# A nanobody on the OB domain of a *Pedobacter* NlpE-like protein: reading the interface one mutant at a time

The most distinctive feature of this site is a lone glutamate on a target strand, whose negative charge is met by a lysine from the binder. Around it lie a tryptophan, a tyrosine, a valine-bearing loop and a short glycine-containing helix, so the surface is largely nonpolar with one strong electrostatic anchor. The target is the NlpE C-terminal OB domain-containing protein from *Pedobacter*, and the binder is a nanobody. All structures and outcomes here were computed by a prediction model; none has been tested by experiment.

Target sequence: MCTRKKLVCVVLLAMGLLWACSGNKGSEQEKGKSLTLKGLYSYGPEVKSFTDCDEGREYWVADSAKNLELEYTNLGFEKPYTPVYIEVECHLVKSDTTTVTGGYDSTMVVTKVLKMSKEIPEGPCNQ

Starting nanobody: QVQLVESGGGLVQAGGSLRLSCAASRRTFTIGEVAWFRQAPGKEREFVAKITWETGSTTYGDSVKGRFTISRDNAEYLVYLQMDSLKPEDTAVYYCAALASLRGQPPGGPTEYWGQGTQVTVSS

Predicted complex (target, then binder):
């Protein structure tokens, strides 16, 4: 009588499929990890970018904090894209080449603005 | 309806060169950045090169660095991809894409635009 064997195979396959689907949920760890990053932010109507001056990595910027772009605009630059120094809390999301932002290393989702300054401090961003 | 138009694709022997062009229709854009992507059959789309319009700063994908050169003609609203030392692995549809704003559009409108693609075939 093989009914129990069939039930075991179905349960194993279902659990295996759930683990494969759980692999999709593994991205939760990447999205949940909060980082503090420091570097140069440039913003305009078309492009929103950040450079990590230590490593030279470029990130597309998503303003989840809802005040990053506003604080930049309040600095009152005549020309867009003038770089400013920022320190932010964020997490990184892998870039997707189905969008034009796929040319960036990752998307930086900013959750909190810690500092924004026109003056670039002494260090890797000022070299 | 045409936003970006690629041209210059074709068939070329390995070791040869091609130059692709990307033009904005009637200069309807304020351009922030232009990029080239490519997609071979059965593969994911791959980043090739980008150029920041204001500064002229360029970035290249690892697979093309040293062989391909992106450039712009600011006056004519043209972007070029010079492809040298072509290999069969470079065979793909090449797409021009832009982060740009349409002239006269209210703030907050779409900023991402794609061409329809041009075929590049590199024979052995």
């Amino acid at each position: 009588m093989c009914t129990r064997k069939k039930l075991v195979c179905v349960v194993l396959l279902a659990m295996g499929l759930l683990w494969a689907c759980s692999g999709n949920k593994g991205s939760e760890q990447e999205k949940g990890k909060s980082l503090t990053l420091k570097g140069l932010y440039s913003y305009g109507p078309e492009v929103k970018s950040f450079t990590d001056c230590d490593e030279g990595r470029e990130y597309w910027v998503a303003d989840s904090a809802k005040n990053l772009e506003l604080e930049y605009t309040n600095l009152g630059f005549e020309k867009p894209y003038t770089p400013v120094y920022i320190e932010v809390e964020c997490h990184l999301v892998k870039s997707d080449t189905t969008t034009v932002t796929g040319g960036y290393d990752s998307t930086m989702v900013v959750t909190k603005v810690l500092k924004m300054s026109k003056e670039i401090p002494e260090g890797p961003c000022n070299q | 309806q045409v936003q970006l138009v690629e041209s210059g694709g074709g068939l070329v022997q390995a070791g040869g060169s091609l130059r692709l062009s990307c033009a904005a229709s009637r200069r309807t854009f304020t351009i922030g950045e232009v990029a080239w992507f490519r997609q071979a059959p059965g593969k994911e789309r791959e980043f090739v090169a980008k150029i920041t319009w204001e500064t002229g700063s360029t970035t290249y994908g690892d697979s093309v660095k040293g062989r391909f050169t992106i450039s712009r003609d600011n006056a004519e609203y043209l972007v070029y991809l010079q492809m040298d030392s072509l290999k069969p692995e470079d065979t793909a549809v090449y797409y021009c894409a832009a982060l740009a704003s349409l002239r006269g559009q209210p703030p907050g409108g779409p900023t991402e635009y794609w061409g329809q693609g041009t075929q590049v075939t590199v024979s052995s």

Residues are numbered sequentially along each chain, not by an antibody scheme.

The anchoring glutamate is target Glu58, paired with binder Lys50 in CDR2. Binder Glu33 in CDR1 hydrogen-bonded to target Tyr104 and lay against it. In CDR3, Leu99 filled a nonpolar patch made by target Val47, Trp60 and Val100, Ser101 hydrogen-bonded to target Glu46, and Glu112 contacted Thr99 and Val100. Framework residues Phe37, Arg45, Phe47 and Trp114 covered the target's Thr97 to Gly103 stretch.

## A98I

This replacement put isoleucine in place of Ala98, a small CDR3 residue that made only slight contact with target Val100. The mutant was far inferior by the score, and the starting design remained the template. The model could not place the mutant reliably, so its new contacts are unknown. The likely reason is size: a larger side chain may not have fitted where alanine did.

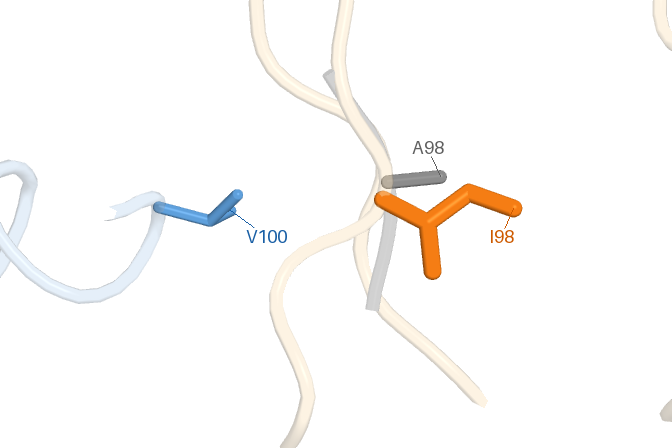
Close-up of A98I, laid onto the earlier design's pose, with the old side chain gray, the new one orange and the target's Val100 blue. Here and below, any dashes link polar atoms that lie close in one sampled model; some don't hold up in repeat predictions, and the text doesn't count them.

## A98I/E112D

Here the same alanine replacement was joined by aspartate at Glu112, the CDR3 residue that lay against target Thr99 and Val100 and whose side chain hydrogen-bonded to the backbone of Val100. Predicted affinity was much lower, and the template did not change. Again no dependable arrangement emerged. Since A98I alone had already fared as badly, this mutant says little about aspartate, which keeps the charge of glutamate on a shorter side chain.

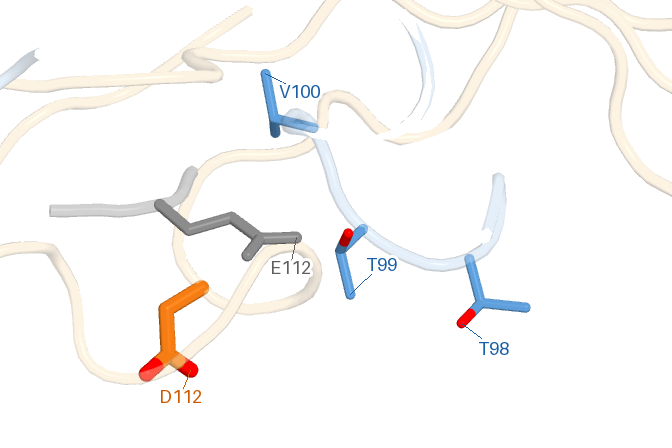
Close-up of E112D, laid onto the earlier design's pose, with target residues Thr98, Thr99 and Val100.

## L99N/S101N

Two CDR3 positions changed to asparagine. Leu99 had rested on target Val47, Trp60 and Val100, while Ser101 had hydrogen-bonded to target Glu46 and lain against it. The pair was predicted to impair binding severely, and the template stood. The mutant's placement was too uncertain to read contacts from. A polar asparagine probably suited the nonpolar patch under Leu99 poorly, though the two replacements were not separated.

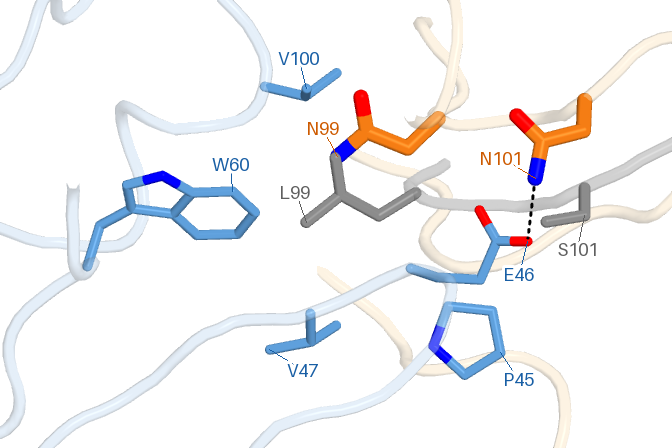
Close-up of L99N and S101N, with target residues Pro45, Glu46, Val47, Trp60 and Val100.

## T111N/E112W

Thr111, at the CDR3 edge, only grazed target Pro45, and it became asparagine. Its neighbor Glu112, with its contacts to target Thr99 and Val100, became tryptophan. The combination was computed to be strongly unfavorable and was not carried forward. The prediction gave no trustworthy binding arrangement. Tryptophan is bulkier than glutamate and has no negative charge, which may have been costly at position 112, but the share of each replacement is unknown.

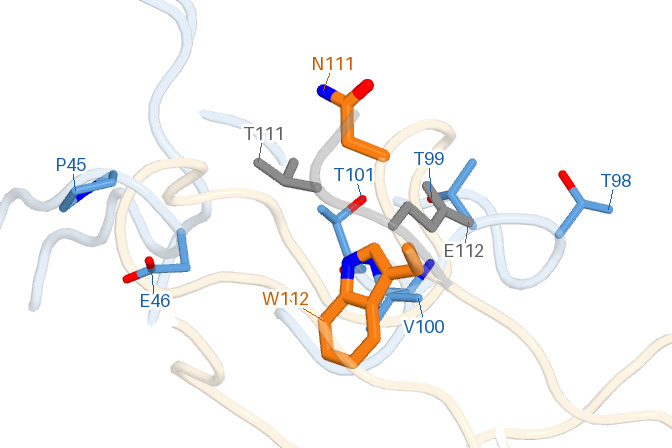
Close-up of E112W and T111N, laid onto the earlier design's pose, with target residues Pro45, Glu46, Thr98, Thr99, Val100 and Thr101.

## G32F

Gly32 in CDR1 made light contact with target Glu46 and Val47, and phenylalanine took its place. Predicted binding was greatly reduced, so the template was kept. How the mutant would sit on the target was left unresolved. Glycine has no side chain, and a large aromatic ring probably needed room that this close-fitting spot did not offer.

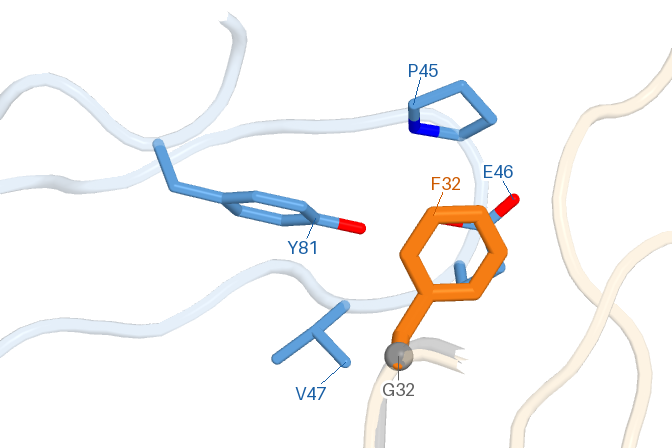
Close-up of G32F, laid onto the earlier design's pose, with target residues Pro45, Glu46, Val47 and Tyr81.

## G32D/L99V/T111F/Y113P

Four replacements came together. Gly32 and Thr111 had made their slight contacts with target Glu46 and Val47 and with Pro45, respectively; Leu99 had covered Val47, Trp60 and Val100; and Tyr113 had just reached Val100. The mutant was inferior by a wide margin, and the template persisted. No reliable contacts could be assigned to it. Aspartate at position 32 would bring negative charge near target Glu46, a plausible penalty, but with four changes at once none can be singled out.

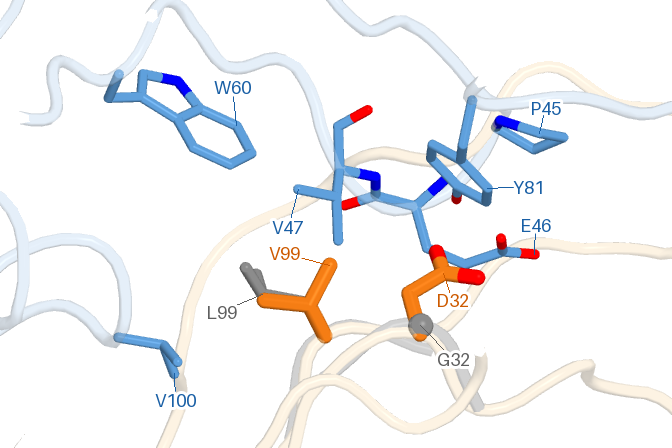
Close-up of L99V and G32D, laid onto the earlier design's pose, with target residues Pro45, Glu46, Val47, Trp60, Tyr81 and Val100.

## T52L

Thr52 in CDR2 had no lasting contact with the target, and leucine replaced it. This mutant was superior by the score and became the new template. Leu52 now lay against target Val47. Elsewhere, the Lys50 side chain gained a hydrogen bond to the backbone of target Gly103, and Leu99 also reached Glu46. The gain probably came in part from pairing a nonpolar side chain with a nonpolar valine.

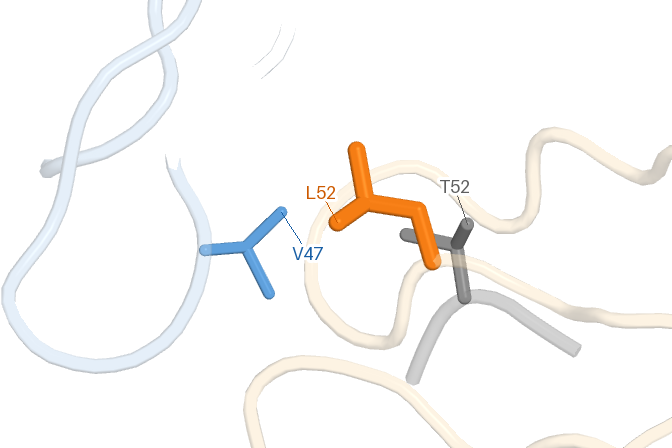
Close-up of T52L, with target residue Val47.

## W53S/E54Y

In the T52L template, Trp53 made no lasting contact with the target, while its CDR2 neighbor Glu54 lay against target Tyr81. They became serine and tyrosine. Predicted affinity fell sharply, and the T52L design stayed as the template. Tyr54 still covered Tyr81, and Lys50 now also touched Gly103, but Leu52 lost its contact with Val47. That loss fits the direction of the result but seems too small to explain its size, and the two replacements were not tested apart here.

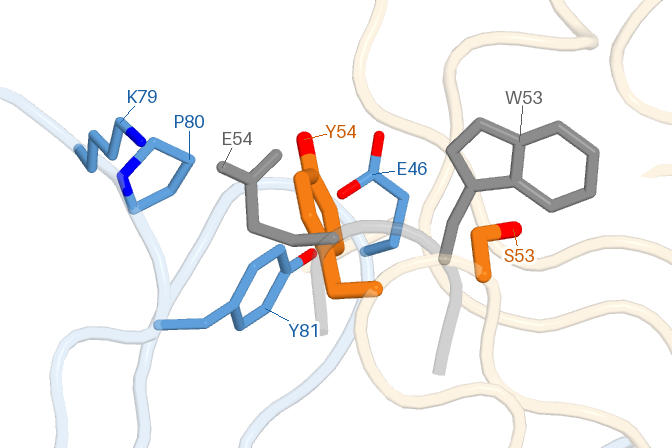
Close-up of E54Y and W53S, with target residues Glu46, Lys79, Pro80 and Tyr81.

## E33Q

Glu33 hydrogen-bonded to target Tyr104 and lay against it; glutamine is similar in size but uncharged. The mutant was predicted to impair binding, and the template was unchanged. Gln33 kept both contacts with Tyr104, and Glu54 gained a salt bridge with target Lys79. However, the backbone hydrogen bond from Arg45 to target Thr97 disappeared, as did the contact between Leu52 and Val47. These losses may account for the decline, though the contacts do not show why this replacement would cause them.

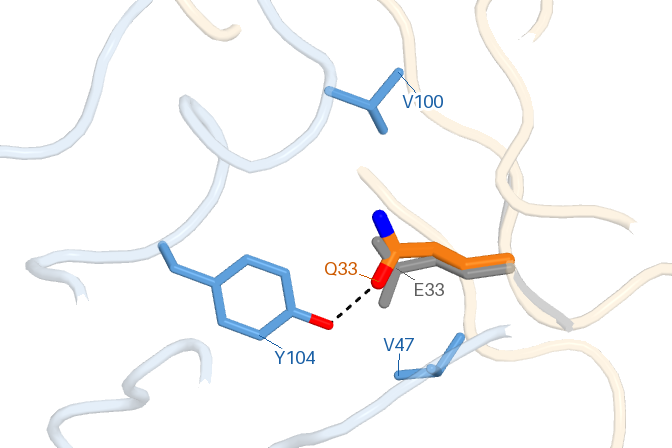
Close-up of E33Q, with target residues Val47, Val100 and Tyr104.

## G32D/K50Q

Gly32 lightly touched target Glu46, Val47 and Tyr81. Lys50 held the salt bridge with target Glu58, hydrogen-bonded to the backbone of Gly103 and lay against Tyr104. With aspartate and glutamine in their places, the mutant was computed to be very unfavorable, and the template remained. The model offered no settled arrangement. Glutamine carries no charge and so cannot form a salt bridge with Glu58, a likely part of the loss, although G32D may have contributed.

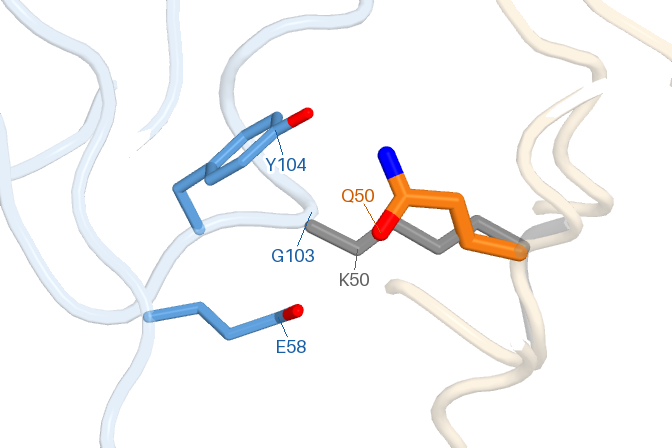
Close-up of K50Q, laid onto the earlier design's pose, with target residues Glu58, Gly103 and Tyr104.

## T30S/E33R/T59E/A100F

Thr30 in CDR1 and Ala100 in CDR3 each brushed target Glu46; Glu33 held its contacts with Tyr104; and Thr59 in CDR2 hydrogen-bonded to Glu58. Predicted binding was drastically reduced, and the template was retained. The mutant's contacts could not be read with any confidence. T59E would set a second negative charge near target Glu58, which probably did not help, but four simultaneous changes leave the main cause open.

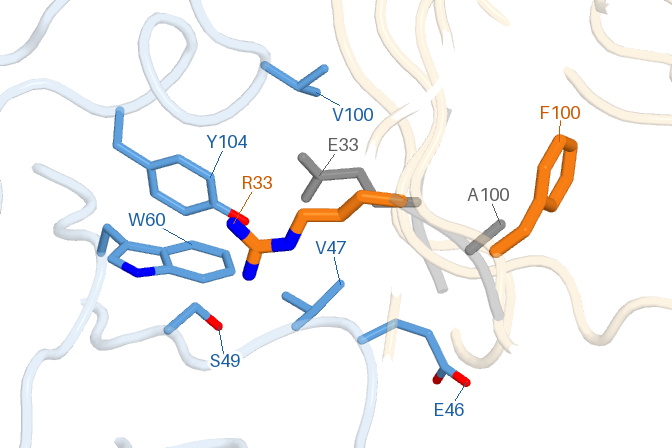
Close-up of E33R and A100F, laid onto the earlier design's pose, with target residues Glu46, Val47, Ser49, Trp60, Val100 and Tyr104.

## F29Y/E33L/E54Y/L102R

Phe29 in CDR1 and Leu102 in CDR3 had no lasting target contact. Glu33 hydrogen-bonded to target Tyr104, and Glu54 lay against Tyr81. Together, the four replacements were predicted to improve binding, and this design became the new template. Leu33 gave up the hydrogen bond but covered both Val47 and Tyr104, while Tyr54 kept Tyr81. Thr30 now rested on Glu46 and Phe37 on Thr97, although Leu99 no longer touched Val47. Leucine's nonpolar side chain plausibly suited Val47, but the gain belongs to the set.

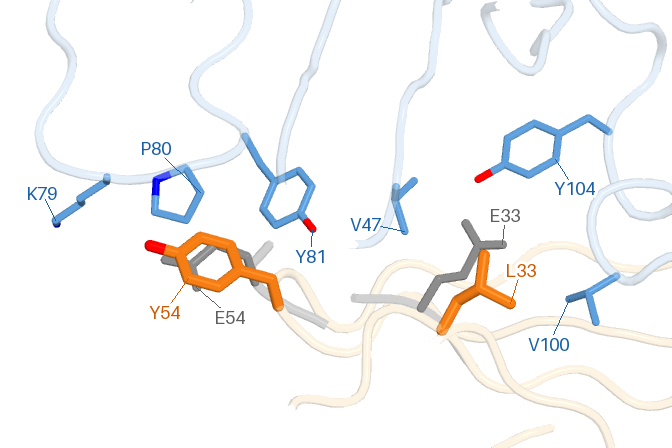
Close-up of E33L and E54Y, with target residues Val47, Lys79, Pro80, Tyr81, Val100 and Tyr104.

## T28D/I31T

Both positions are in CDR1. Thr28 had no lasting contact, and Ile31 made only a faint one with target Glu46. With aspartate and threonine there, predicted affinity was higher, and the mutant became the template. Neither new residue held a steady contact with the target, so the interface does not explain the improvement, and the two replacements cannot be ranked against each other.

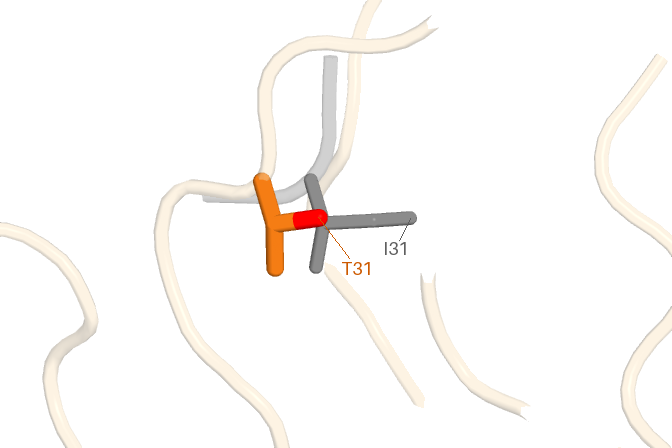
Close-up of I31T, with no target residue close enough to be drawn.

## W53S

Trp53 again had no lasting contact with the target, and this time serine replaced it alone. Predicted binding was essentially unchanged, and the template was kept. Ser53 made no contact either. Thr30 lost its hold on Glu46 and Leu33 its contact with Val47, yet the score barely registered these losses. The even result is consistent with a side chain that contributed little to the interface.

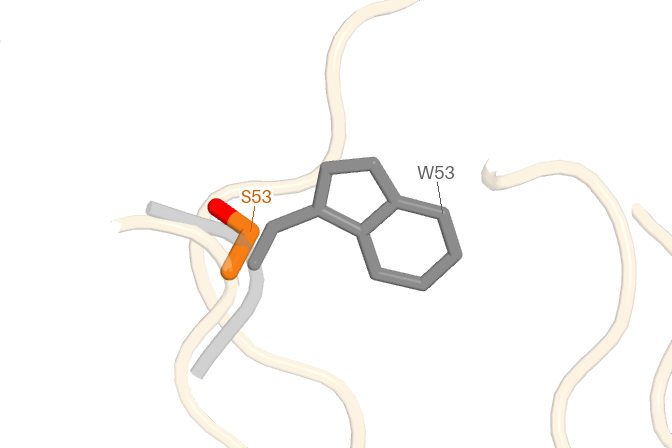
Close-up of W53S, with no target residue close enough to be drawn.

## T30P

Thr30 lay against target Glu46 in the template, and proline took its place. The mutant was inferior by the score and was not carried forward. Pro30 made no lasting contact. Leu52 regained Val47 and Pro110 reached Glu46, but these additions did not make up the difference. Loss of the threonine contact is a reasonable, though unproven, explanation.

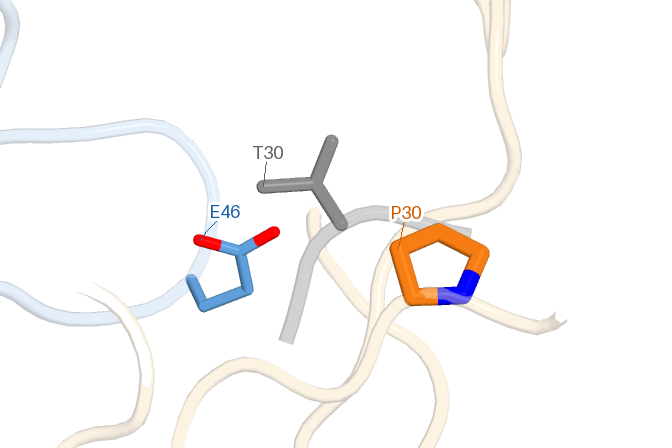
Close-up of T30P, with target residue Glu46.

## T55S/G109E

Neither Thr55 in CDR2 nor Gly109 in CDR3 had a lasting contact with the target. After their replacement by serine and glutamate, predicted binding was about the same, and the template stood. Glu109 formed a salt bridge with target Lys48, as its opposite charge allows, and Pro110 came to rest on Glu46. These extra contacts brought no overall predicted gain, and the contacts do not show why.

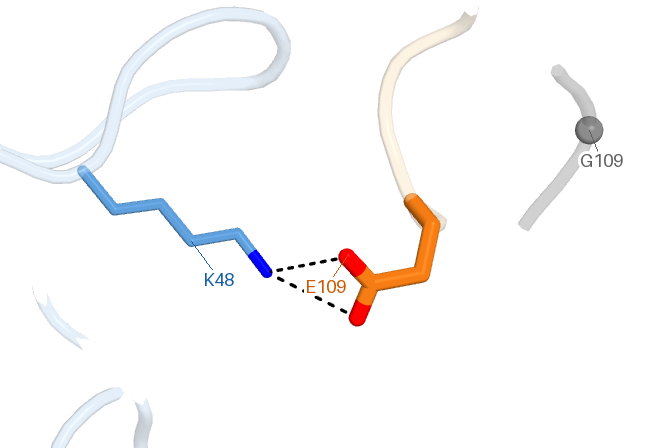
Close-up of G109E, with the old binder laid onto the new pose and target residue Lys48.

## T30G/A100S

Thr30 lay against target Glu46, which Ala100 touched only lightly. Glycine and serine replaced them. The pair was computed to be unfavorable, and the template was unchanged. Gly30 and Ser100 each made only marginal contact with Glu46. Leu33 lost Val47, while Tyr54 gained Pro80 and Pro110 gained Glu46. Removing the threonine side chain probably weakened the coverage of Glu46, but A100S was not tested alone.

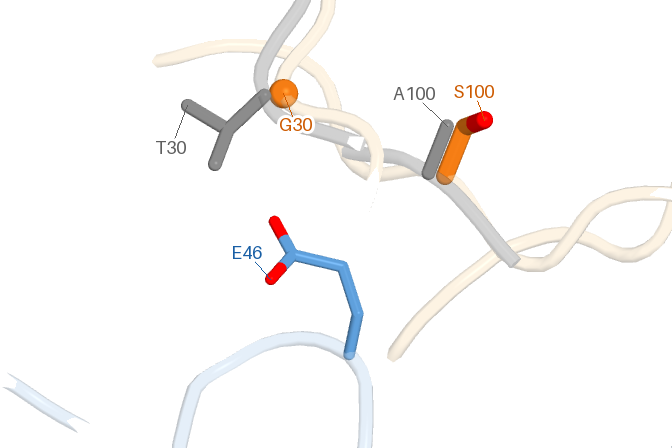
Close-up of T30G and A100S, with target residue Glu46.

## The final design

The best design overall was the T28D/I31T mutant, which also carried T52L and F29Y/E33L/E54Y/L102R. Its predicted binding was far better than that of the starting nanobody.

Final nanobody: QVQLVESGGGLVQAGGSLRLSCAASRRDYTTGLVAWFRQAPGKEREFVAKILWYTGSTTYGDSVKGRFTISRDNAEYLVYLQMDSLKPEDTAVYYCAALASRRGQPPGGPTEYWGQGTQVTVSS

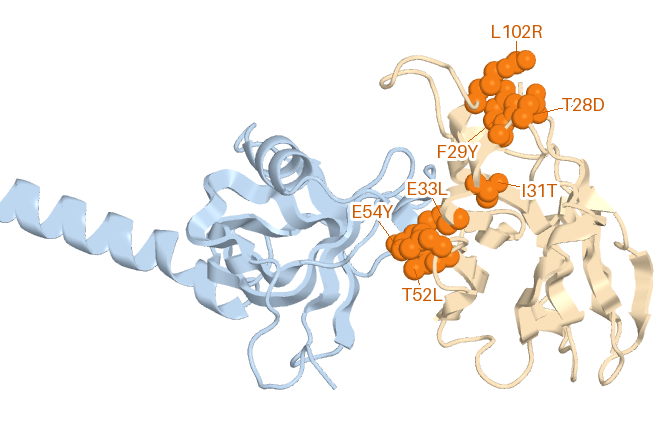
The whole final complex, with the target pale blue, the binder pale orange and the side chains that differ from the start shown as orange spheres.

## What this target wants from a binder

The predictions favor a positive charge at binder position 50. In the final model, Lys50 paired with target Glu58, hydrogen-bonded to the backbone of Gly103 and lay against Tyr104. The one mutant without it fell far behind, though it also carried G32D.

Near target Val47 and Tyr104, they favor nonpolar side chains. Leucine at position 52 was favorable on its own, although its contact with Val47 came and went in later models. Leucine at position 33 was favorable within a set of four, whereas glutamine there was unfavorable alone. Tyrosine at position 54 covered Val47 and Tyr81 and hydrogen-bonded to Ser49 in the final model, but it appeared in both a poor and a good combination, so its own value is unsettled.

In CDR3, the safest reading is to keep Leu99 against Glu46, Trp60 and Val100, Ser101 on Glu46, and Glu112 on Thr99 and Val100. Every mutant that altered them did much worse, always with other changes present. Threonine at position 30 also deserves keeping: proline alone was unfavorable, as were the sets containing glycine or serine.

The predictions speak against added bulk at Gly32 and Ala98, where single replacements were very costly. They also give reason for caution about new negative charge near Glu46 or Glu58, though that was seen only in combinations. Position 53 tolerated serine in the later template, and a new salt bridge to Lys48 brought no net benefit, so an added contact is not by itself a predicted improvement.